An antibody Fv against an ArsR family regulator

The target is an ArsR family regulatory protein from Actinomycetes, possibly just one domain of it. The site spans two helical stretches and the loop following the later one.

Target sequence: MNPAGVDPFDELAATWFKGLAEPNRVSIVRHLLSGEHRVTDLVEHVGLAQSTVSAHVAVLRRAGMLSSHVHGRATYYALAHPDEIRALLDLVPRGHDASH

Starting heavy chain (HC) and light chain (LC) variable domains: VH: EVQLQESGPSLVKPSQTLSLTCSVTGDSISKRGWSWIRKFPGNKLEYMGYILGSGGTLYHPSLKSRISITRDTSKNQYYLQLNSVTTEDTATYYCARMGLDYWGQGTSVTVSS VL: DIVLTQSPATLSVTPGDSVSLSCRASQSVSSDLHWYQQKSHESPRLLIKYASKLESGIPSRFSGSGSGTDFTLSINSVETEDFGMYFCQQDYSQPYTFGGGTKLEIK

In silico complex, binder last:
Amino acid sequence: MNPAGVDPFDELAATWFKGLAEPNRVSIVRHLLSGEHRVTDLVEHVGLAQSTVSAHVAVLRRAGMLSSHVHGRATYYALAHPDEIRALLDLVPRGHDASH
Amino acid sequence: EVQLQESGPSLVKPSQTLSLTCSVTGDSISKRGWSWIRKFPGNKLEYMGYILGSGGTLYHPSLKSRISITRDTSKNQYYLQLNSVTTEDTATYYCARMGLDYWGQGTSVTVSS
Amino acid sequence: DIVLTQSPATLSVTPGDSVSLSCRASQSVSSDLHWYQQKSHESPRLLIKYASKLESGIPSRFSGSGSGTDFTLSINSVETEDFGMYFCQQDYSQPYTFGGGTKLEIK
């Protein structure tokens, strides 16, 4: 059971945390707390090239953080675990008087 | 349609524990997070804390030593316990889904001798 | 704690008037600012989420604007059912806080 490799839960958790280990992906996730969006809506929010935003969405989707549905010809993305995302953000220490 | 209903005593004596129940229908409490909010006389609202679908909790710092939010998924209910109450805990207590899009009707609690 | 200051405390208007209610945060809350209505003997009702997103089922005469520290709730052509208390709330940073409220009452 204990291979020389990684515990399955540790691998799952690392994948989840990697999804948020990039400022633009955190921004996308925070914006999705407000409801579902198409990639073009997210592009407007973060101000990056659409291909870059699409790559970030793919990372978040692979991490299991997004759900999607098709309406007309557009795909809409939403957070699969919005309450847990909010809670994770709540745990980030704030108010530290960092010099920058 | 998600519906929430608070229940519990309307009068509690100082130093006792306030215990409230929120009964939820139309949504499984294990799939979402759930909050307690209270409104003091004079229209001041205070966010007390939440319990996640997984069971994790987060509490207002001023209440952290006295508050407990728990749940019973088989009954689809979650609970507030507030220990060592004083007259300053007199308020209307609301349960609400995290995100605060659905609220219960509220239950008035008076702390008095 | 992030303090939300609402003004005016009371706003007396006649049905048909258009009004704006202010919420100012003591520090930036980005767009994590939400508006609620509470009528007498009722629970709060979510109107606007994330500064400007109208909640499903809320009449289009309600709108919200702002980001950072200054936020506005606007009601175009107030109806008799709109009288009551209005609160802003932030969930940008713990502890989550509410404003002190604005009472909208009939002149």
């Amino acid at each position: 059971m204990n291979p020389a490799g990684v515990d399955p839960f540790d691998e799952l958790a690392a994948t989840w945390f990697k999804g948020l280990a990039e400022p633009n992906r955190v921004s996308i996730v925070r914006h999705l707390l407000s409801g579902e969006h198409r990639v073009t809506d997210l592009v407007e929010h973060v101000g990056l090239a659409q291909s870059t935003v699409s790559a970030h969405v793919a990372v978040l989707r692979r991490a299991g953080m997004l759900s999607s549905h098709v309406h007309g010809r557009a795909t809409y993305y939403a957070l699969a675990h919005p309450d847990e995302i909010r809670a994770l953000l709540d745990l980030v220490p704030r108010g530290h008087d960092a010099s920058h | 349609e998600v519906q929430l209903q608070e229940s519990g005593p309307s009068l509690v004596k100082p130093s006792q524990t306030l215990s409230l129940t929120c009964s939820v229908t139309g949504d499984s409490i294990s799939k979402r997070g759930w909050s307690w909010i209270r409104k003091f006389p004079g229209n001041k609202l205070e966010y007390m804390g939440y319990i996640l679908g997984s069971g994790g909790t987060l509490y207002h710092p001023s209440l952290k030593s006295r508050i407990s939010i728990t749940r019973d998924t088989s009954k689809n209910q979650y609970y507030l316990q507030l220990n060592s109450v004083t007259t300053e805990d007199t308020a209307t207590y609301y349960c609400a889904r995290m995100g605060l899009d659905y609220w219960g009707q509220g239950t008035s609690v008076t702390v008095s001798s | 704690d992030i303090v939300l200051t609402q003004s005016p405390a009371t706003l007396s208007v006649t049905p048909g008037d258009s009004v704006s209610l202010s919420c100012r945060a003591s520090q930036s809350v980005s767009s994590d600012l939400h508006w609620y209505q509470q009528k007498s003997h009722e629970s709060p009702r979510l109107l606007i989420k994330y500064a400007s997103k109208l909640e499903s089922g809320i009449p289009s005469r309600f709108s919200g604007s702002g980001s950072g520290t200054d936020f506005t709730l606007s009601i175009n052509s107030v109806e008799t059912e709109d009288f009551g208390m209005y609160f802003c709330q932030q969930d940008y940073s713990q502890p989550y806080t509410f404003g002190g409220g604005t009472k909208l009452e009939i002149k």

Numbering runs sequentially along each chain. All structures and binding effects here were computed, not measured, and may be mistaken.

At the start, the HC lay against target D83, R86, A87 and D90. The LC reached target D90 and R94 through CDR-L3, and the region around target R30, L33 and S34 through its other loops. Each variant was compared with the baseline, the best design up to that point.

LC D91E, in CDR-L3, left predicted binding essentially unchanged. The aspartate had only grazed target R86, whereas the longer glutamate lay against it and hydrogen-bonded to it through the LC backbone. The closer contact brought no evident benefit, and the swap was set aside.

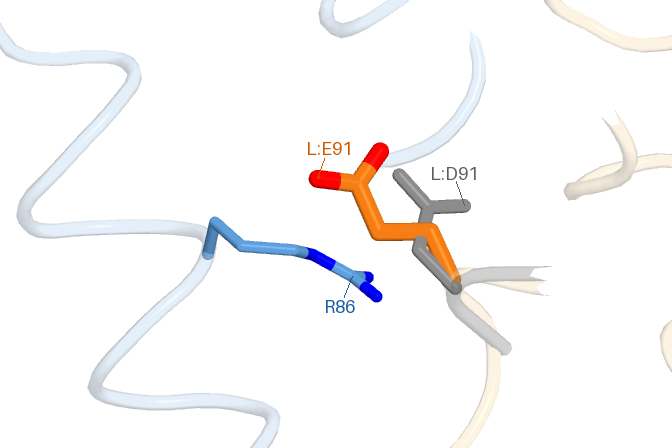
LC D91E beside target R86, with the old side chain gray, the new one orange and the target blue. Here and below, any dashes link polar atoms that lie close in one sampled model; the text goes by what most predictions agree on, which may be fewer bonds.

HC R32L, in CDR-H1, was predicted to weaken binding greatly, and the complex could not be placed reliably. The arginine had rested against target D83 in a salt bridge. Leucine cannot pair with a carboxylate, which probably explains the loss.

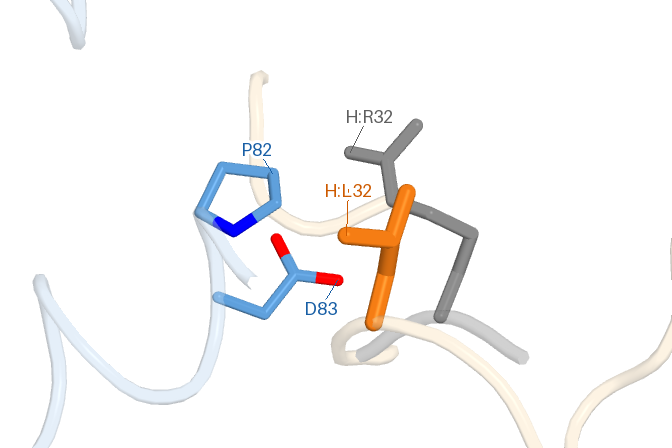
HC R32L near target P82 and D83, overlaid on the baseline pose.

With LC Y96H, in CDR-L3, the modelled interaction got stronger. Histidine kept the tyrosine's hydrogen bond to target D90 without pressing against it, and HC L58 gained contact with target L91. The smaller ring may have let the surfaces settle together better. This became the baseline.

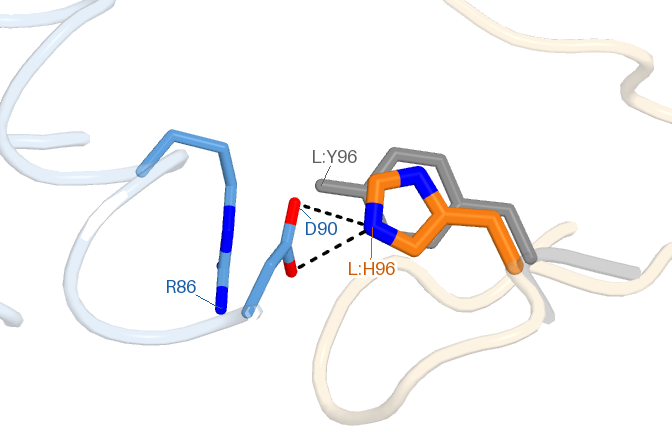
LC Y96H with target R86 and D90.

LC D91E + LC Q94R was predicted to strengthen binding and was carried forward. The glutamate added packing and a salt bridge to an existing backbone hydrogen bond with target R86. The arginine lay against target D90, as glutamine had, and also hydrogen-bonded to its backbone. HC L58 reached D90 too, while LC K53 and LC S93 lost contacts with target S34 and R94, respectively. Since LC D91E had been neutral on an earlier baseline, the gain may reflect the arginine or the combination.

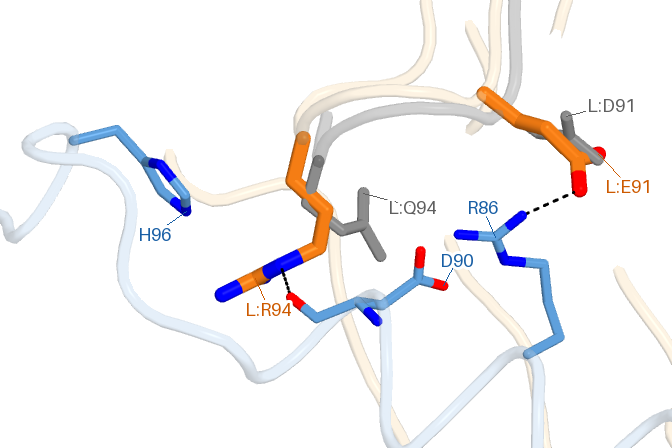
LC D91E + LC Q94R with target R86, D90 and H96.

The modelled interaction got weaker with LC S93G + LC H96Y. Glycine, like serine, only brushed target R94. Tyrosine kept the hydrogen bond to target D90 and leaned against it again, while LC E91 lost its packing with target R86. This fit the earlier preference for histidine, though glycine's flexibility could also have contributed.

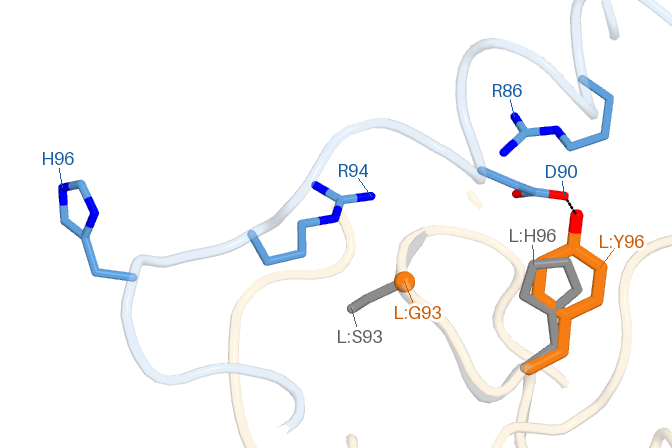
LC S93G + LC H96Y with target R86, D90, R94 and H96.

LC K49H + LC Y92D sharply weakened predicted binding and gave no dependable pose. The framework lysine had hardly met target S34, but the CDR-L3 tyrosine had lain against target R94 and bonded to it through the LC backbone. Losing the ring was the likelier problem, although the swaps were not separated.

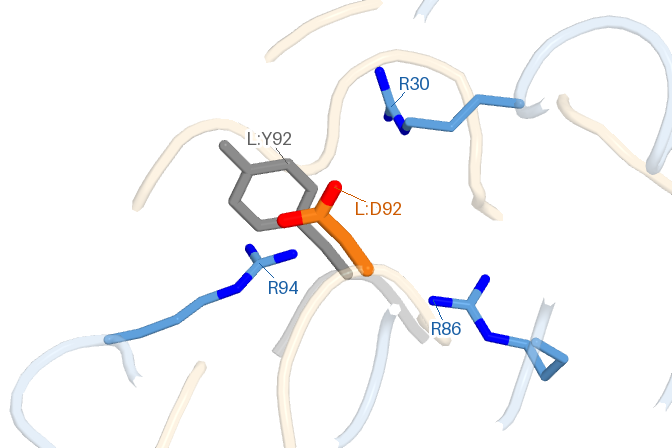
LC Y92D near target R30, R86 and R94, overlaid on the baseline pose.

For HC Y50I, in CDR-H2, the modelled interaction was far weaker, with no trustworthy placement. Tyrosine had covered target A87 and hydrogen-bonded to target D90. Isoleucine is shorter and lacks a hydroxyl, so it presumably could not do both jobs.

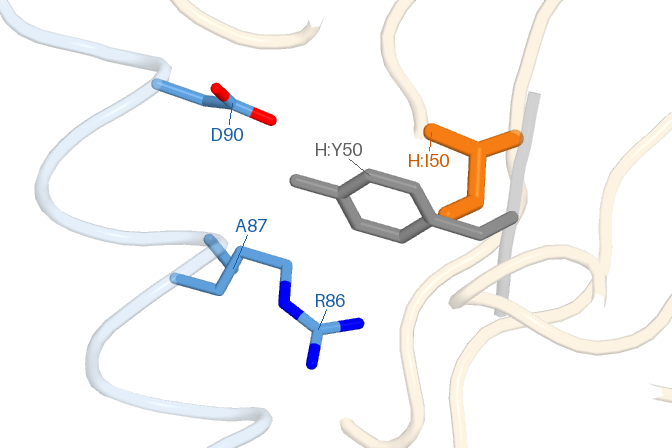
HC Y50I with target R86, A87 and D90.

LC S30D + LC Y92D was predicted to weaken binding substantially. In CDR-L1, a hydrogen bond to target R30 became a salt bridge. LC D92 paired with target R30 and R94 and kept its backbone hydrogen bond, but the tyrosine's packing disappeared, as did that of LC E91 against target R86. The new charge pairs do not explain the result. Perhaps crowding and desolvating the carboxylates cost more than they returned.

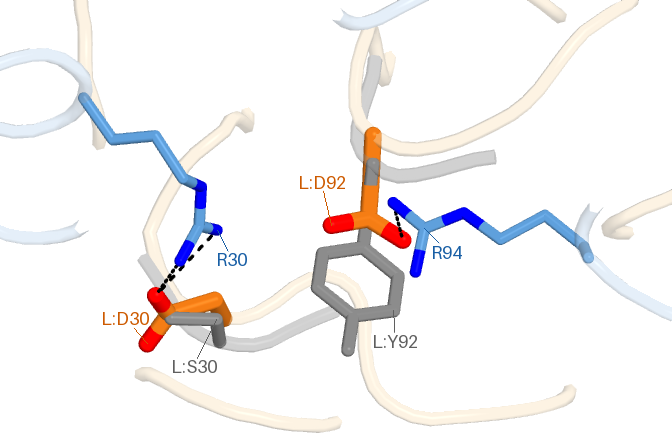
LC S30D + LC Y92D with target R30 and R94.

HC G33N, in CDR-H1, made the modelled interaction much weaker and left the pose uncertain. The glycine backbone had hydrogen-bonded to target D83, an approach that may leave no room for a side chain.

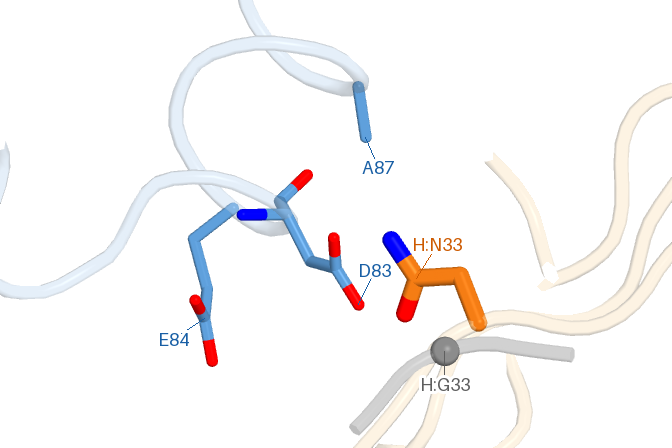
HC G33N with target D83, E84 and A87.

Predicted binding weakened with LC Y50L, in CDR-L2. Leucine retained the tyrosine's contacts with target L33 and S34 and added target H31, while LC K49 and LC K53 gained contacts with S34. These changes offer no clear explanation, though a flat ring may suit this surface better.

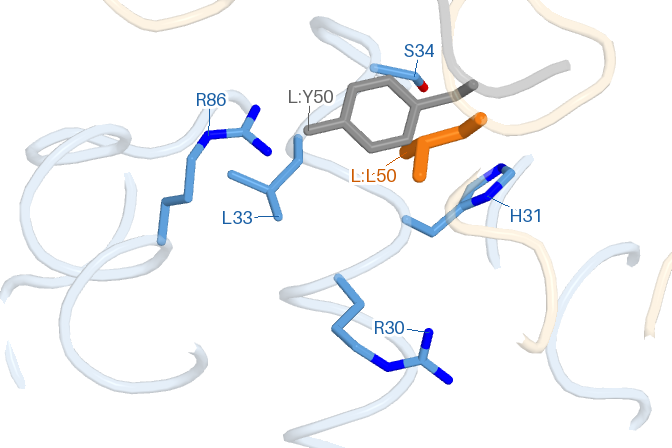
LC Y50L with target R30, H31, L33, S34 and R86.

LC K53T + LC S93E made the modelled interaction stronger. Threonine, in CDR-L2, gave up the lysine's hydrogen bond to the target S34 backbone. Where serine had only skimmed target R94, glutamate formed a salt bridge, hydrogen-bonded to target H96 and lay against both. Meanwhile LC E91 kept only its salt bridge to target R86, LC Y92 lost its packing with target R94, and HC R32 came near the like-charged R86. An acid facing this basic loop plausibly outweighed those costs, but neither swap was tested alone. Both entered the baseline.

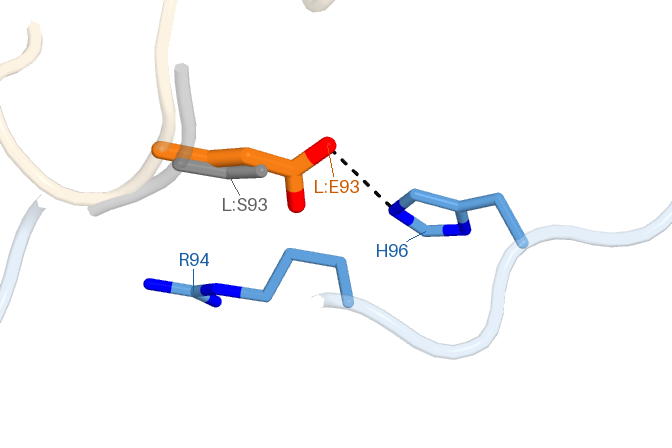
LC S93E with target R94 and H96.

HC L52Y + LC H96F was predicted to weaken binding severely, and no reliable pose emerged. The CDR-H2 leucine had fitted against target D83 and A87, where tyrosine may be too bulky. Phenylalanine, for its part, cannot make the histidine's hydrogen bond to target D90. Either could have been responsible.

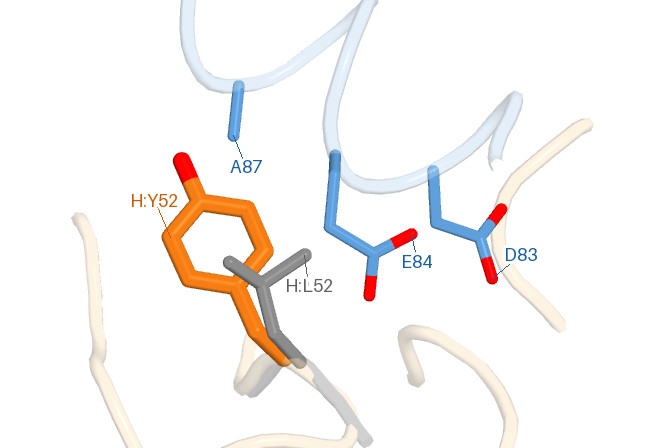
HC L52Y near target D83, E84 and A87, overlaid on the baseline pose.

A large drop in predicted binding followed HC L58Y + LC R94K. The CDR-H2 leucine had rested on target D90 and L91, whereas tyrosine found no stable contact. Lysine kept the arginine's charge but lost its hydrogen bond to the D90 backbone and only grazed those two residues. Together the swaps seem to have loosened this patch.

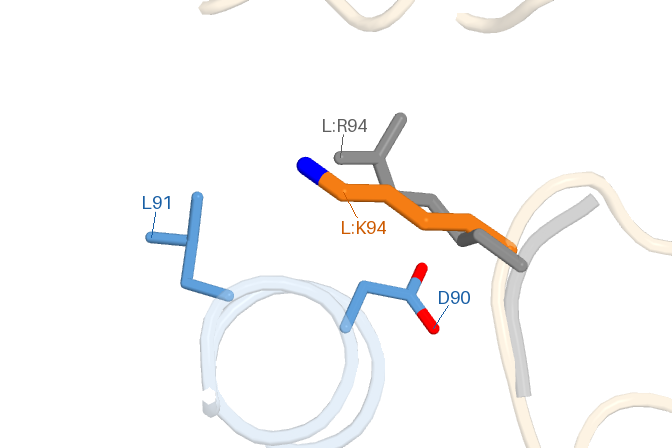
LC R94K with target D90 and L91.

HC L52K left the modelled interaction far weaker, without a credible pose. Although target D83 and E84 offer negative charge nearby, the leucine's compact nonpolar fit against target D83 and A87 apparently mattered more.

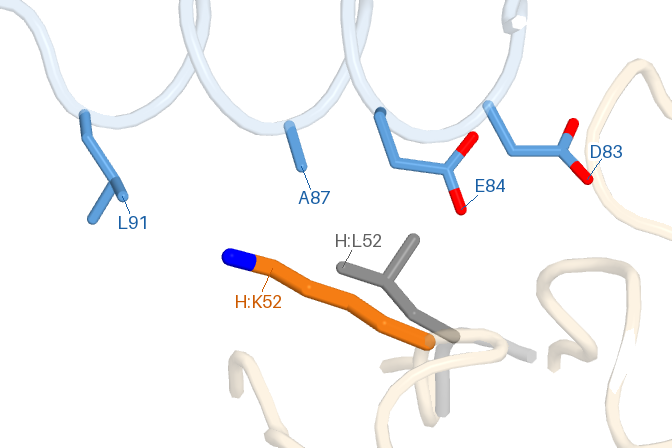
HC L52K near target D83, E84, A87 and L91, overlaid on the baseline pose.

With HC Y50E + HC L52W, predicted binding fell steeply and the placement was again unreliable. Glutamate replaced a hydrogen-bond donor to target D90 with a like charge, and tryptophan probably crowded the leucine's space beside target D83 and A87.

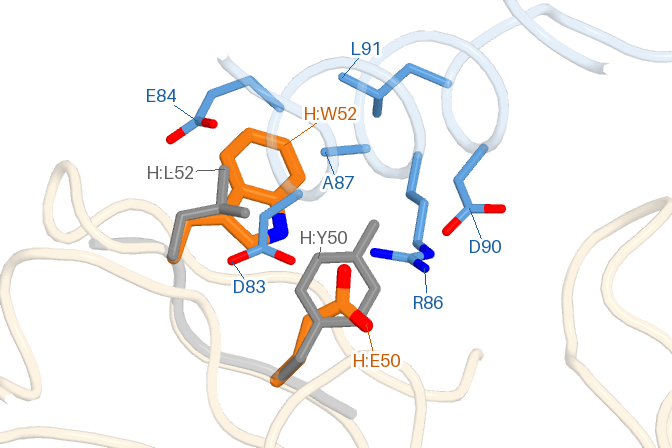
HC Y50E + HC L52W near target D83, A87 and D90, overlaid on the baseline pose.

HC R32Y + HC G33H was predicted to weaken binding markedly, with no convincing pose. Tyrosine removed the positive charge near target R86, but also the partner for target D83. Histidine added bulk where the glycine backbone had bonded to D83. Both positions had already proved sensitive individually.

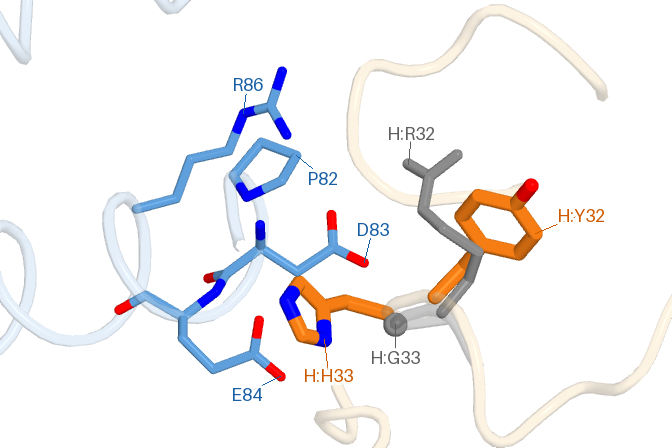
HC R32Y + HC G33H near target P82, D83, E84 and R86, overlaid on the baseline pose.

LC Y92F made no appreciable difference to the modelled interaction and was not kept. The backbone hydrogen bond to target R94 survived, and LC T53 settled against target S34. The hydroxyl thus appeared dispensable.

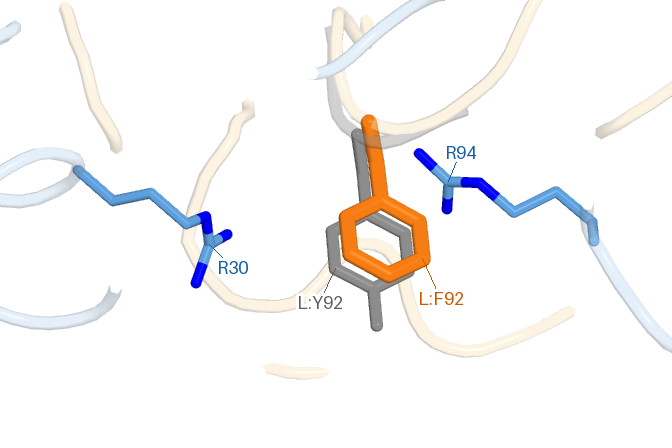
LC Y92F with target R30 and R94.

The best design overall carried LC K53T + LC D91E + LC S93E + LC Q94R + LC Y96H, with the HC unchanged. Its modelled interaction was far stronger than the starting design's, and its interface was predicted with confidence.

Final sequences: VH: EVQLQESGPSLVKPSQTLSLTCSVTGDSISKRGWSWIRKFPGNKLEYMGYILGSGGTLYHPSLKSRISITRDTSKNQYYLQLNSVTTEDTATYYCARMGLDYWGQGTSVTVSS VL: DIVLTQSPATLSVTPGDSVSLSCRASQSVSSDLHWYQQKSHESPRLLIKYASTLESGIPSRFSGSGSGTDFTLSINSVETEDFGMYFCQQEYERPHTFGGGTKLEIK

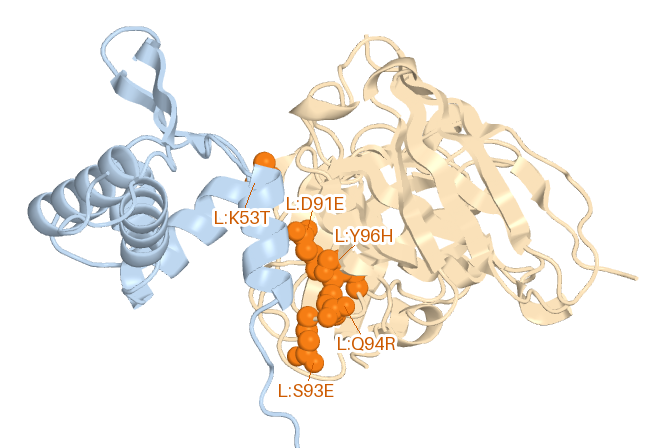
The whole final complex, with the target pale blue, the binder pale orange and the changed side chains as orange spheres.

The predictions favor a close fit along the target helix from D83 to L91. Target D83 is best met by arginine at HC 32 and glycine at HC 33, and target A87 by tyrosine at HC 50 and leucine at HC 52, with HC M98 lying against D83 and R86. Around target D90, they favor hydrogen bonds from HC Y50, LC H96 and LC R94, with HC L58 covering target L91.

On the basic side, the favored design offers LC E91 to target R86, LC E93 to target R94 and H96, and LC D32 to target R30. It keeps an aromatic ring at LC 92, with or without a hydroxyl, and tyrosine at LC 50 against target L33 and S34. The predictions argue against adding bulk at HC 33, putting charge or large rings at HC 52, or removing the donors around D83 and D90. They also caution against acids at LC 30 and LC 92 together, where extra salt bridges accompanied much weaker predicted binding.